Designing a helical minibinder against the AP complex sigma subunit

This site on the sigma subunit of the AP complex asks a binder to handle two kinds of chemistry side by side. Exposed hydrophobic side chains lie among acidic ones, while the neighbouring loops and strands present basic and polar groups. A binder has to cover the nonpolar surface and still leave the charges around it with suitable partners or access to water.

Target sequence: MQFMLLFSRQGKLRLQKWYVPLSDKERKKISRDLVQTILARKPKMCSFLEWRDLKIVYKRYASLYFCCAVEDQDNELITLEIIHRYVELLDKYFGSVCELDIIFNFEKAYFILDEFLLGGEAQETSKKNVLKAIEQADLLQENTFSSGMRC

Starting binder sequence: NPLIRHARKEERMVYKMIKKEKDPKKRELLMDILIDIIMDMEEILEEGDSDEEELIRIIIRRARKLQKKIKSQ

This is the structural model for those sequences.
Amino acid sequence: MQFMLLFSRQGKLRLQKWYVPLSDKERKKISRDLVQTILARKPKMCSFLEWRDLKIVYKRYASLYFCCAVEDQDNELITLEIIHRYVELLDKYFGSVCELDIIFNFEKAYFILDEFLLGGEAQETSKKNVLKAIEQADLLQENTFSSGMRC
Amino acid sequence: NPLIRHARKEERMVYKMIKKEKDPKKRELLMDILIDIIMDMEEILEEGDSDEEELIRIIIRRARKLQKKIKSQ
């Protein structure tokens, strides 16, 4: 995975995570161009598109678009599952996650993403990191809840 | 429709937050959320296949009232 973006239906960037060394100028240009491309697509179009030399996987949840860019050798279905898993983690933390939760708790959203994606590494490594992060997040939440309830 | 449930949650949260929030940047973000709610609800109405049309119109009306409240402060 090269990057993940969260943006609103108005095209306003709510979260960005970059796993490749790009300048701020390059990041802004990519974000602007890609967000406009995705928002110009009809609502019923599929979650996959080819953009430059990247494969783009995106999905709308609530009022937010979740977008990942991966390389040609990467699996789009695994990438879509990564998006689904991240939404599940956000739902578990926030309770029926919505755009407002992300905007006003962006530091927590980044923390959850960083626990979930270790360095944005490719295919099988990223998949293993995803499963590990979900397991660790579930364990930490359970331990915190148990500690808070015990005498 | 989950967008309707999320819109209702967000309106309640915005209502509580505008009473205490004074930062112009955060107030603008609340306005952005209300714009997104209205756009989503209008899209559902345009599709014309929701049996929750009256609830959707109430959500839009409340969102517009909240926008006016943000602007008046």

The 73-residue binder met the target with two helices. Helix 1 ran past the target's Ala62 and the stretch from Gly95 to Asp101, and helix 2 reached from Ile103 and Phe104 across to Arg9, Gln10 and Arg60. All complexes described here were computer models, and every binding outcome was predicted from them rather than measured. Each mutation was made in the binder, on the best design so far.

Trial 1. L3K was predicted to bind much more weakly than the starting design. Leu3, near the beginning of helix 1, had packed against the target's Ala62. Lysine gave up that contact and brought a positive charge close to the target's Arg60. Lost nonpolar packing and charge repulsion probably both contributed, and small gains along helix 2 did not compensate.

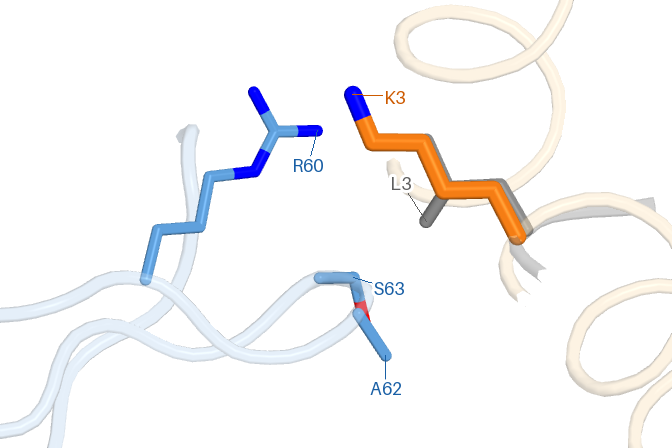
L3K beside target Arg60, Ala62 and Ser63, with the old side chain in gray, the new one in orange and the target's residues in blue. Only one of the repeated predictions is pictured each time, with dashes for its possible hydrogen bonds; the description keeps to bonds found in a majority of the models.

Trial 2. L29P came out behind in the prediction. Leu29 in helix 2 had rested on the target's Ile103 and Phe104, whereas proline reached only Ile103. The binder's Lys26 also lost touch with Phe104, and contacts loosened along helix 1. Proline lacks the backbone NH needed for helical hydrogen bonding, so it may have distorted this part of the binder.

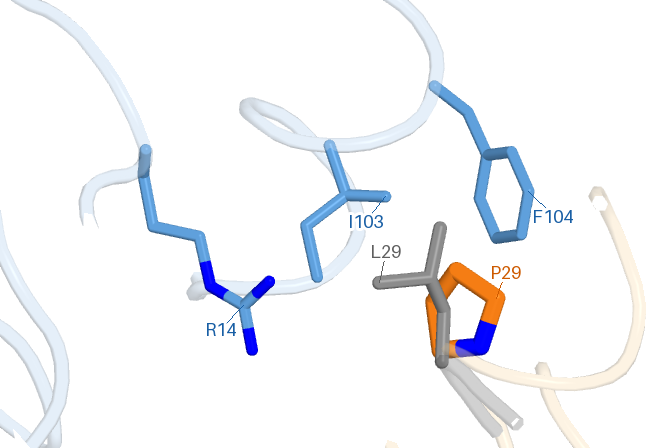
L29P with target Arg14, Ile103 and Phe104.

Trial 3. With K26F, predicted affinity was far lower. Lys26, early in helix 2, had lain against the target's Phe104. Pairing two aromatic rings might seem attractive, but the mutant could not be placed reliably on the target, leaving no new contacts to interpret.

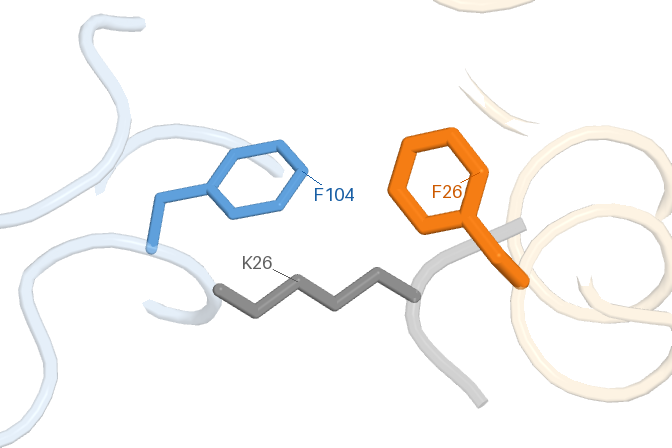
K26F next to target Phe104.

Trial 4. K26L scored far below the best design so far. Leucine offered the target's Phe104 a smaller, aliphatic partner, yet the model again failed to settle on a trustworthy complex. Lysine combines a hydrocarbon stem with a charged tip, and the loss of that tip, common to both mutations, may have mattered.

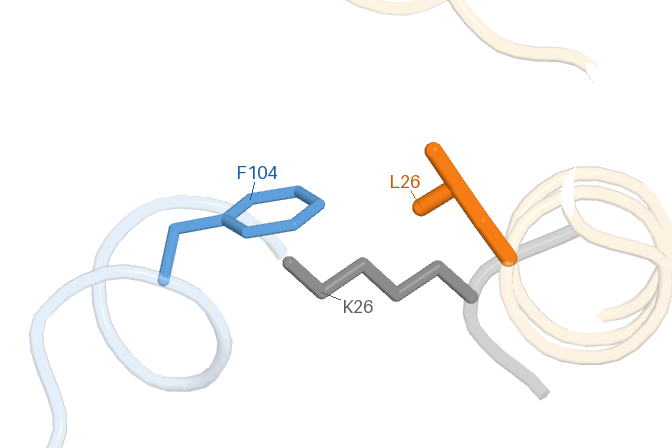
L26 and the lysine it replaced in K26L, beside target Phe104.

Trial 5. On making E10L, the modelled interface deteriorated sharply. Glu10 in helix 1 had packed on the target's Cys98 and Leu100 and hydrogen-bonded to the backbone of Glu99 and Leu100. Leucine removed a negative charge near Glu99, but no dependable binding pose remained. The backbone hydrogen bonds, which leucine's side chain cannot make, were probably worth more than relief from repulsion.

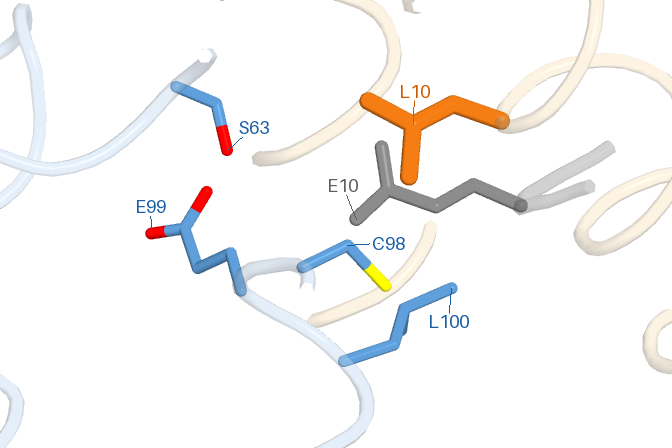
E10L among target Ser63, Cys98, Glu99 and Leu100.

Trial 6. I33V was predicted to bind more tightly. Ile33 in helix 2 had contacted the target's Leu100 and Ile103. Valine, shorter by one carbon, kept Leu100 and met Glu99 in place of Ile103, while the binder's Met17 lost its contact with Leu100. The smaller side chain may have let the helix seat more comfortably, although the contacts alone did not establish this. The mutation was carried forward.

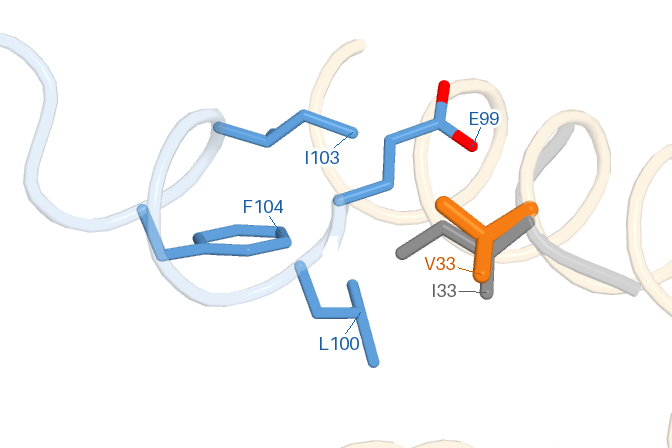
I33V with target Glu99, Leu100, Ile103 and Phe104.

Trial 7. M39W scored below the I33V design. Met39 in helix 2 had packed along the target's Arg9, and tryptophan touched both Arg9 and Gln10. The wider contact brought no benefit, perhaps because a rigid indole adapts less readily to this polar loop than flexible methionine does.

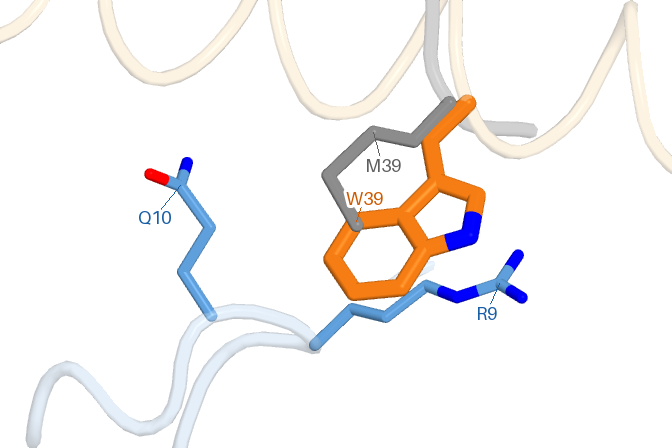
M39W against target Arg9 and Gln10.

Trial 8. For H6Y, predicted affinity was lower. His6 in helix 1 had packed on the target's Ala62 and Ser96 and hydrogen-bonded to Ser96. Tyrosine kept the packing without the hydrogen bond, and the salt bridge from the binder's Asp32 to the target's Arg14 disappeared. The larger ring may have fitted poorly between the target's loops and nudged the binder out of position.

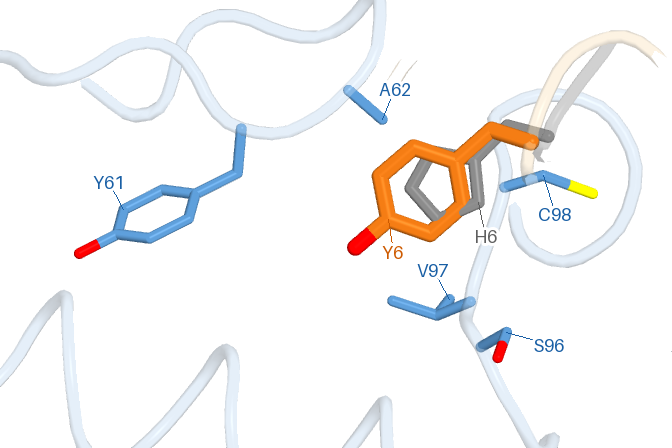
H6Y near target Tyr61, Ala62, Ser96, Val97 and Cys98.

Trial 9. V14K came out far behind in the prediction. Val14 in helix 1 had only grazed the target's Leu100, yet with lysine there the model found no credible arrangement of the complex. So slight a contact did not explain the loss. A long, charged side chain may have been hard to accommodate beside Leu100, or may have upset the binder's own packing.

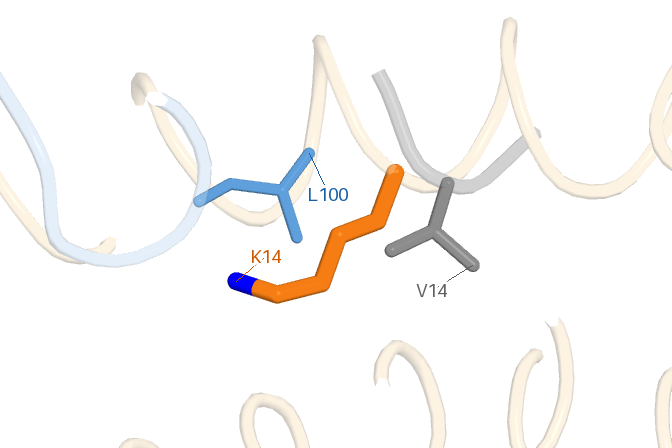
V14K beside target Leu100.

Trial 10. E10A was predicted to bind more weakly. Alanine still touched the target's Cys98, but lost glutamate's packing on Leu100 and its hydrogen bonds to the backbone of Glu99 and Leu100. The binder's His6 and Lys9 picked up contacts, while its Leu3 and Asp32 each lost some. Together with E10L, this suggested that the carboxylate served as an anchor despite the like charge nearby.

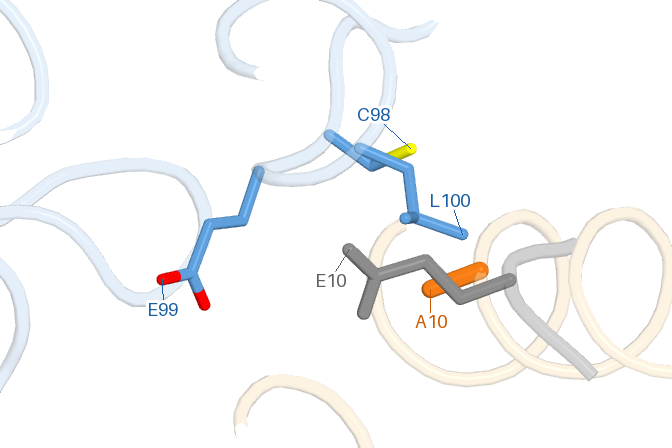
E10A with target Cys98, Glu99 and Leu100.

Trial 11. With D36W, predicted affinity was much lower. Asp36 in helix 2 had packed against and hydrogen-bonded to the target's Gln10, close to the acidic Glu99. The tryptophan mutant yielded no convincing complex. It both removed the carboxylate and put a large ring into a polar part of the interface, and either change could have been responsible.

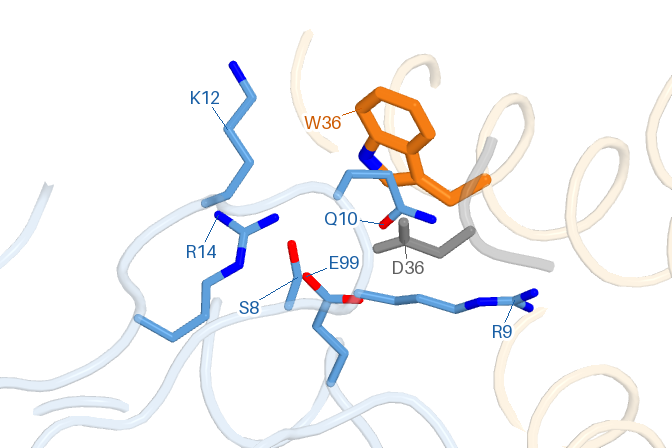
D36W among target Ser8, Arg9, Gln10, Lys12, Arg14 and Glu99.

Trial 12. After E43D, the modelled interface improved. Glu43, further along helix 2, had formed salt bridges with the target's Arg9 and Arg60, and the shorter aspartate kept only the one to Arg9. The contacts therefore did not explain the gain, though a less flexible side chain might pay less to be held in place. E43D joined I33V in the best design so far.

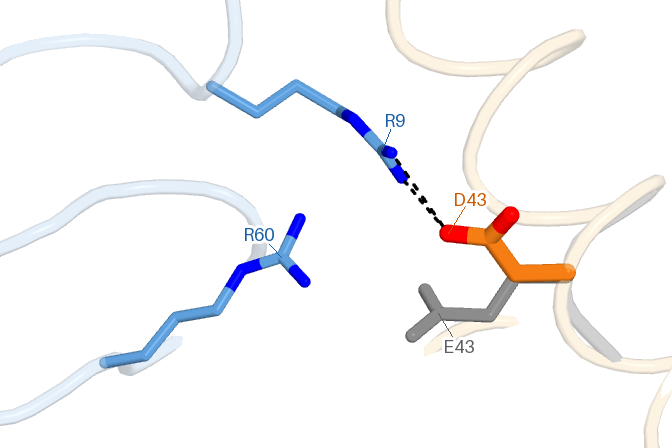
E43D facing target Arg9 and Arg60.

Trial 13. D36N scored far below the best design so far. Asparagine preserved the packing and hydrogen bond with the target's Gln10, and replaced the repulsion from Glu99 with another hydrogen bond. Elsewhere, the binder's His6 lost its bond to Ser96. The local contacts looked favorable and did not account for the result. Since the shape scarcely changed, the negative charge probably mattered, perhaps through attraction to the target's nearby Arg9 and Arg14.

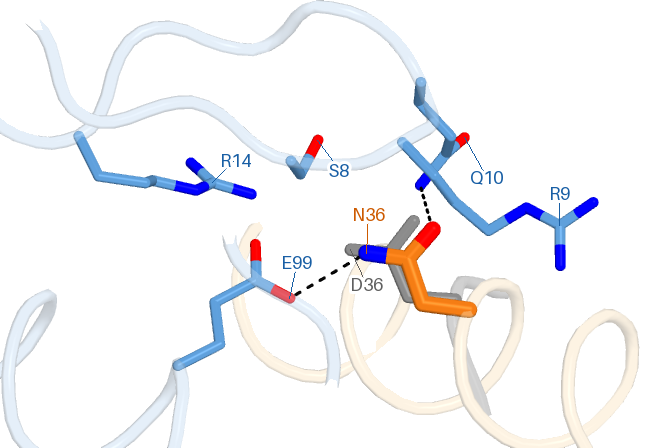
D36N with target Ser8, Arg9, Gln10, Arg14 and Glu99.

Trial 14. L3F came out behind in the prediction. By this stage Leu3 only brushed the target's Ser63. Phenylalanine reached Arg60 and Ala62, but the hydrogen bond between the binder's His6 and the target's Ser96 was lost. The ring may have shifted the start of helix 1, which would suggest that this position suited a moderately sized nonpolar residue.

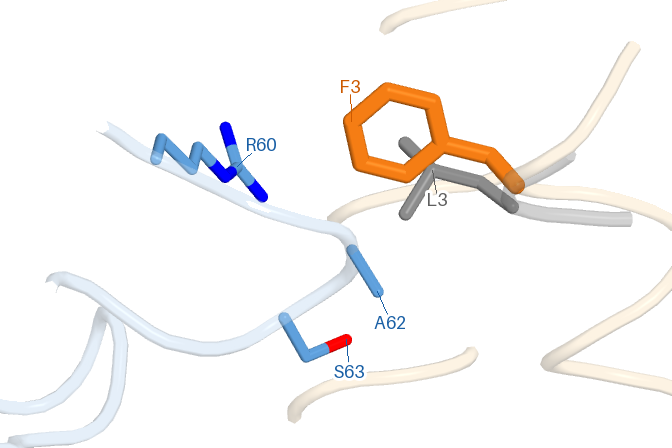
L3F beside target Arg60, Ala62 and Ser63.

Trial 15. K26M was predicted to bind far more weakly. Methionine is long and unbranched like lysine, and it still packed on the target's Phe104, so the contacts offered no explanation. Every uncharged replacement tried here had now fared badly. This pointed to a role for lysine's charge, possibly in longer-range attraction or within the binder itself.

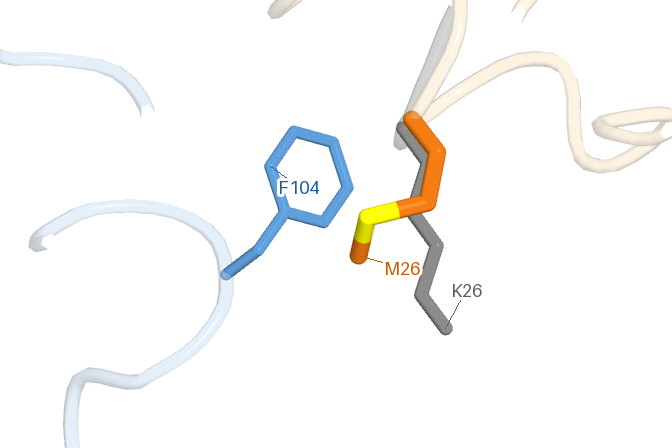
K26M against target Phe104.

Trial 16. With L30F, the modelled interface deteriorated. Leu30 in helix 2 had packed on the target's Phe104, and phenylalanine added contact with Leu100. Meanwhile the binder's His6 again lost its hydrogen bond to Ser96. Extra bulk over the hydrophobic patch may have disturbed how the two helices sat on the target.

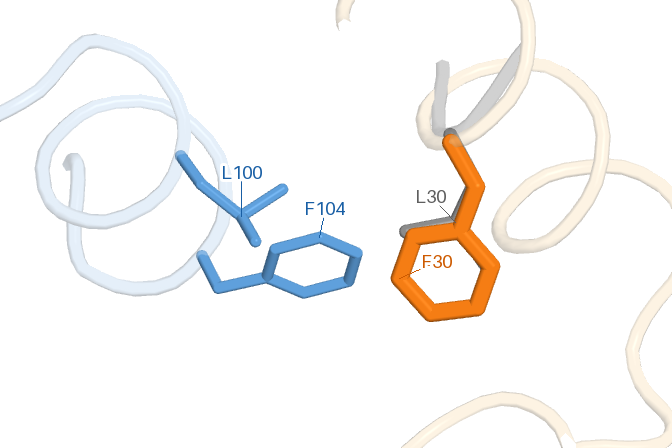
L30F with target Leu100 and Phe104.

Trial 17. H6V came out ahead in the prediction. Valine kept histidine's contact with the target's Ala62 and traded the packing and hydrogen bond at Ser96 for packing on Cys98. The binder's Lys9 gained a hydrogen bond to the backbone of Phe94, its Leu3 settled on Ser63, and its Asp36 met Arg9. The Ser96 bond was evidently dispensable, and the contrast with tyrosine suggested that a compact side chain allowed a closer fit. H6V was kept alongside I33V and E43D.

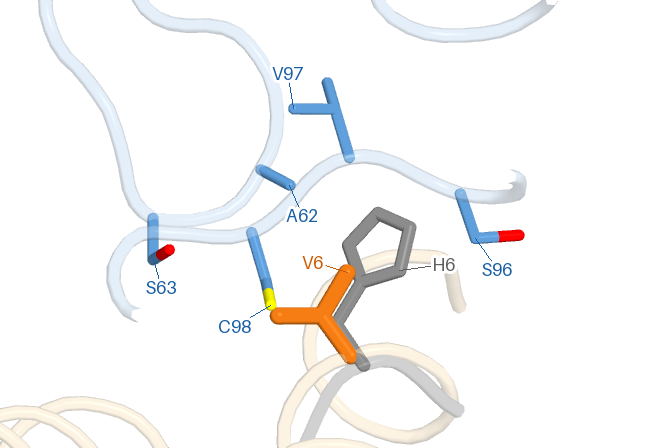
H6V among target Ala62, Ser63, Ser96, Val97 and Cys98.

Trial 18. L29F left predicted affinity about the same. Phenylalanine packed on the target's Ile103 just as Leu29 had, and the binder's Leu30 gained contact with Leu100. This position seemed to have room for a ring without profiting from it, and leucine was retained.

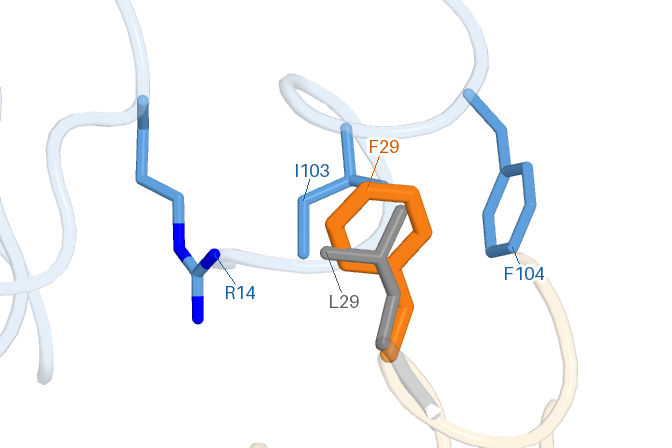
L29F near target Arg14, Ile103 and Phe104.

The best design overall was the one from trial 17, carrying H6V/I33V/E43D. It was predicted to bind much more tightly than the starting design, and its interface was modelled with confidence.

Final binder sequence: NPLIRVARKEERMVYKMIKKEKDPKKRELLMDVLIDIIMDMEDILEEGDSDEEELIRIIIRRARKLQKKIKSQ

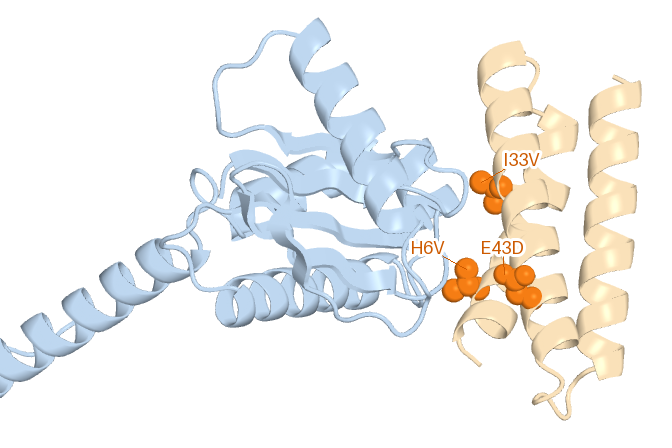
The whole final complex, with the target in pale blue, the binder in pale orange and the side chains that differ from the start as orange spheres.

The predictions favored covering the target's Leu100, Ile103 and Phe104 with aliphatic side chains, supplied by the binder's Met13, Met17, Leu29, Leu30 and Val33. Near the target's Ala62 and Cys98, they favored leucine at binder position 3 and compact valine at position 6. Every accepted mutation made a side chain smaller while keeping it uncharged or acidic, as it had been before.

Charged residues carried the rest of the modelled interface. The binder's Lys9 and Glu10 hydrogen-bonded to the target backbone between Phe94 and Leu100, and Lys9 also paired with Asp101. Its Asp36, Asp40 and Asp43 faced the region around the target's Arg9, Gln10 and Arg60. The predictions favored keeping Glu10 and Asp36 even though both lay near the target's Glu99, and keeping Lys26 even though its visible contact was with Phe104.

They disfavored lysine at binder positions 3 and 14, proline at 29, and larger aromatic rings at 3, 6, 26, 30, 36 and 39. Added contacts were an unreliable guide: the models preferred a close fit of modest side chains with the charged anchors left in place.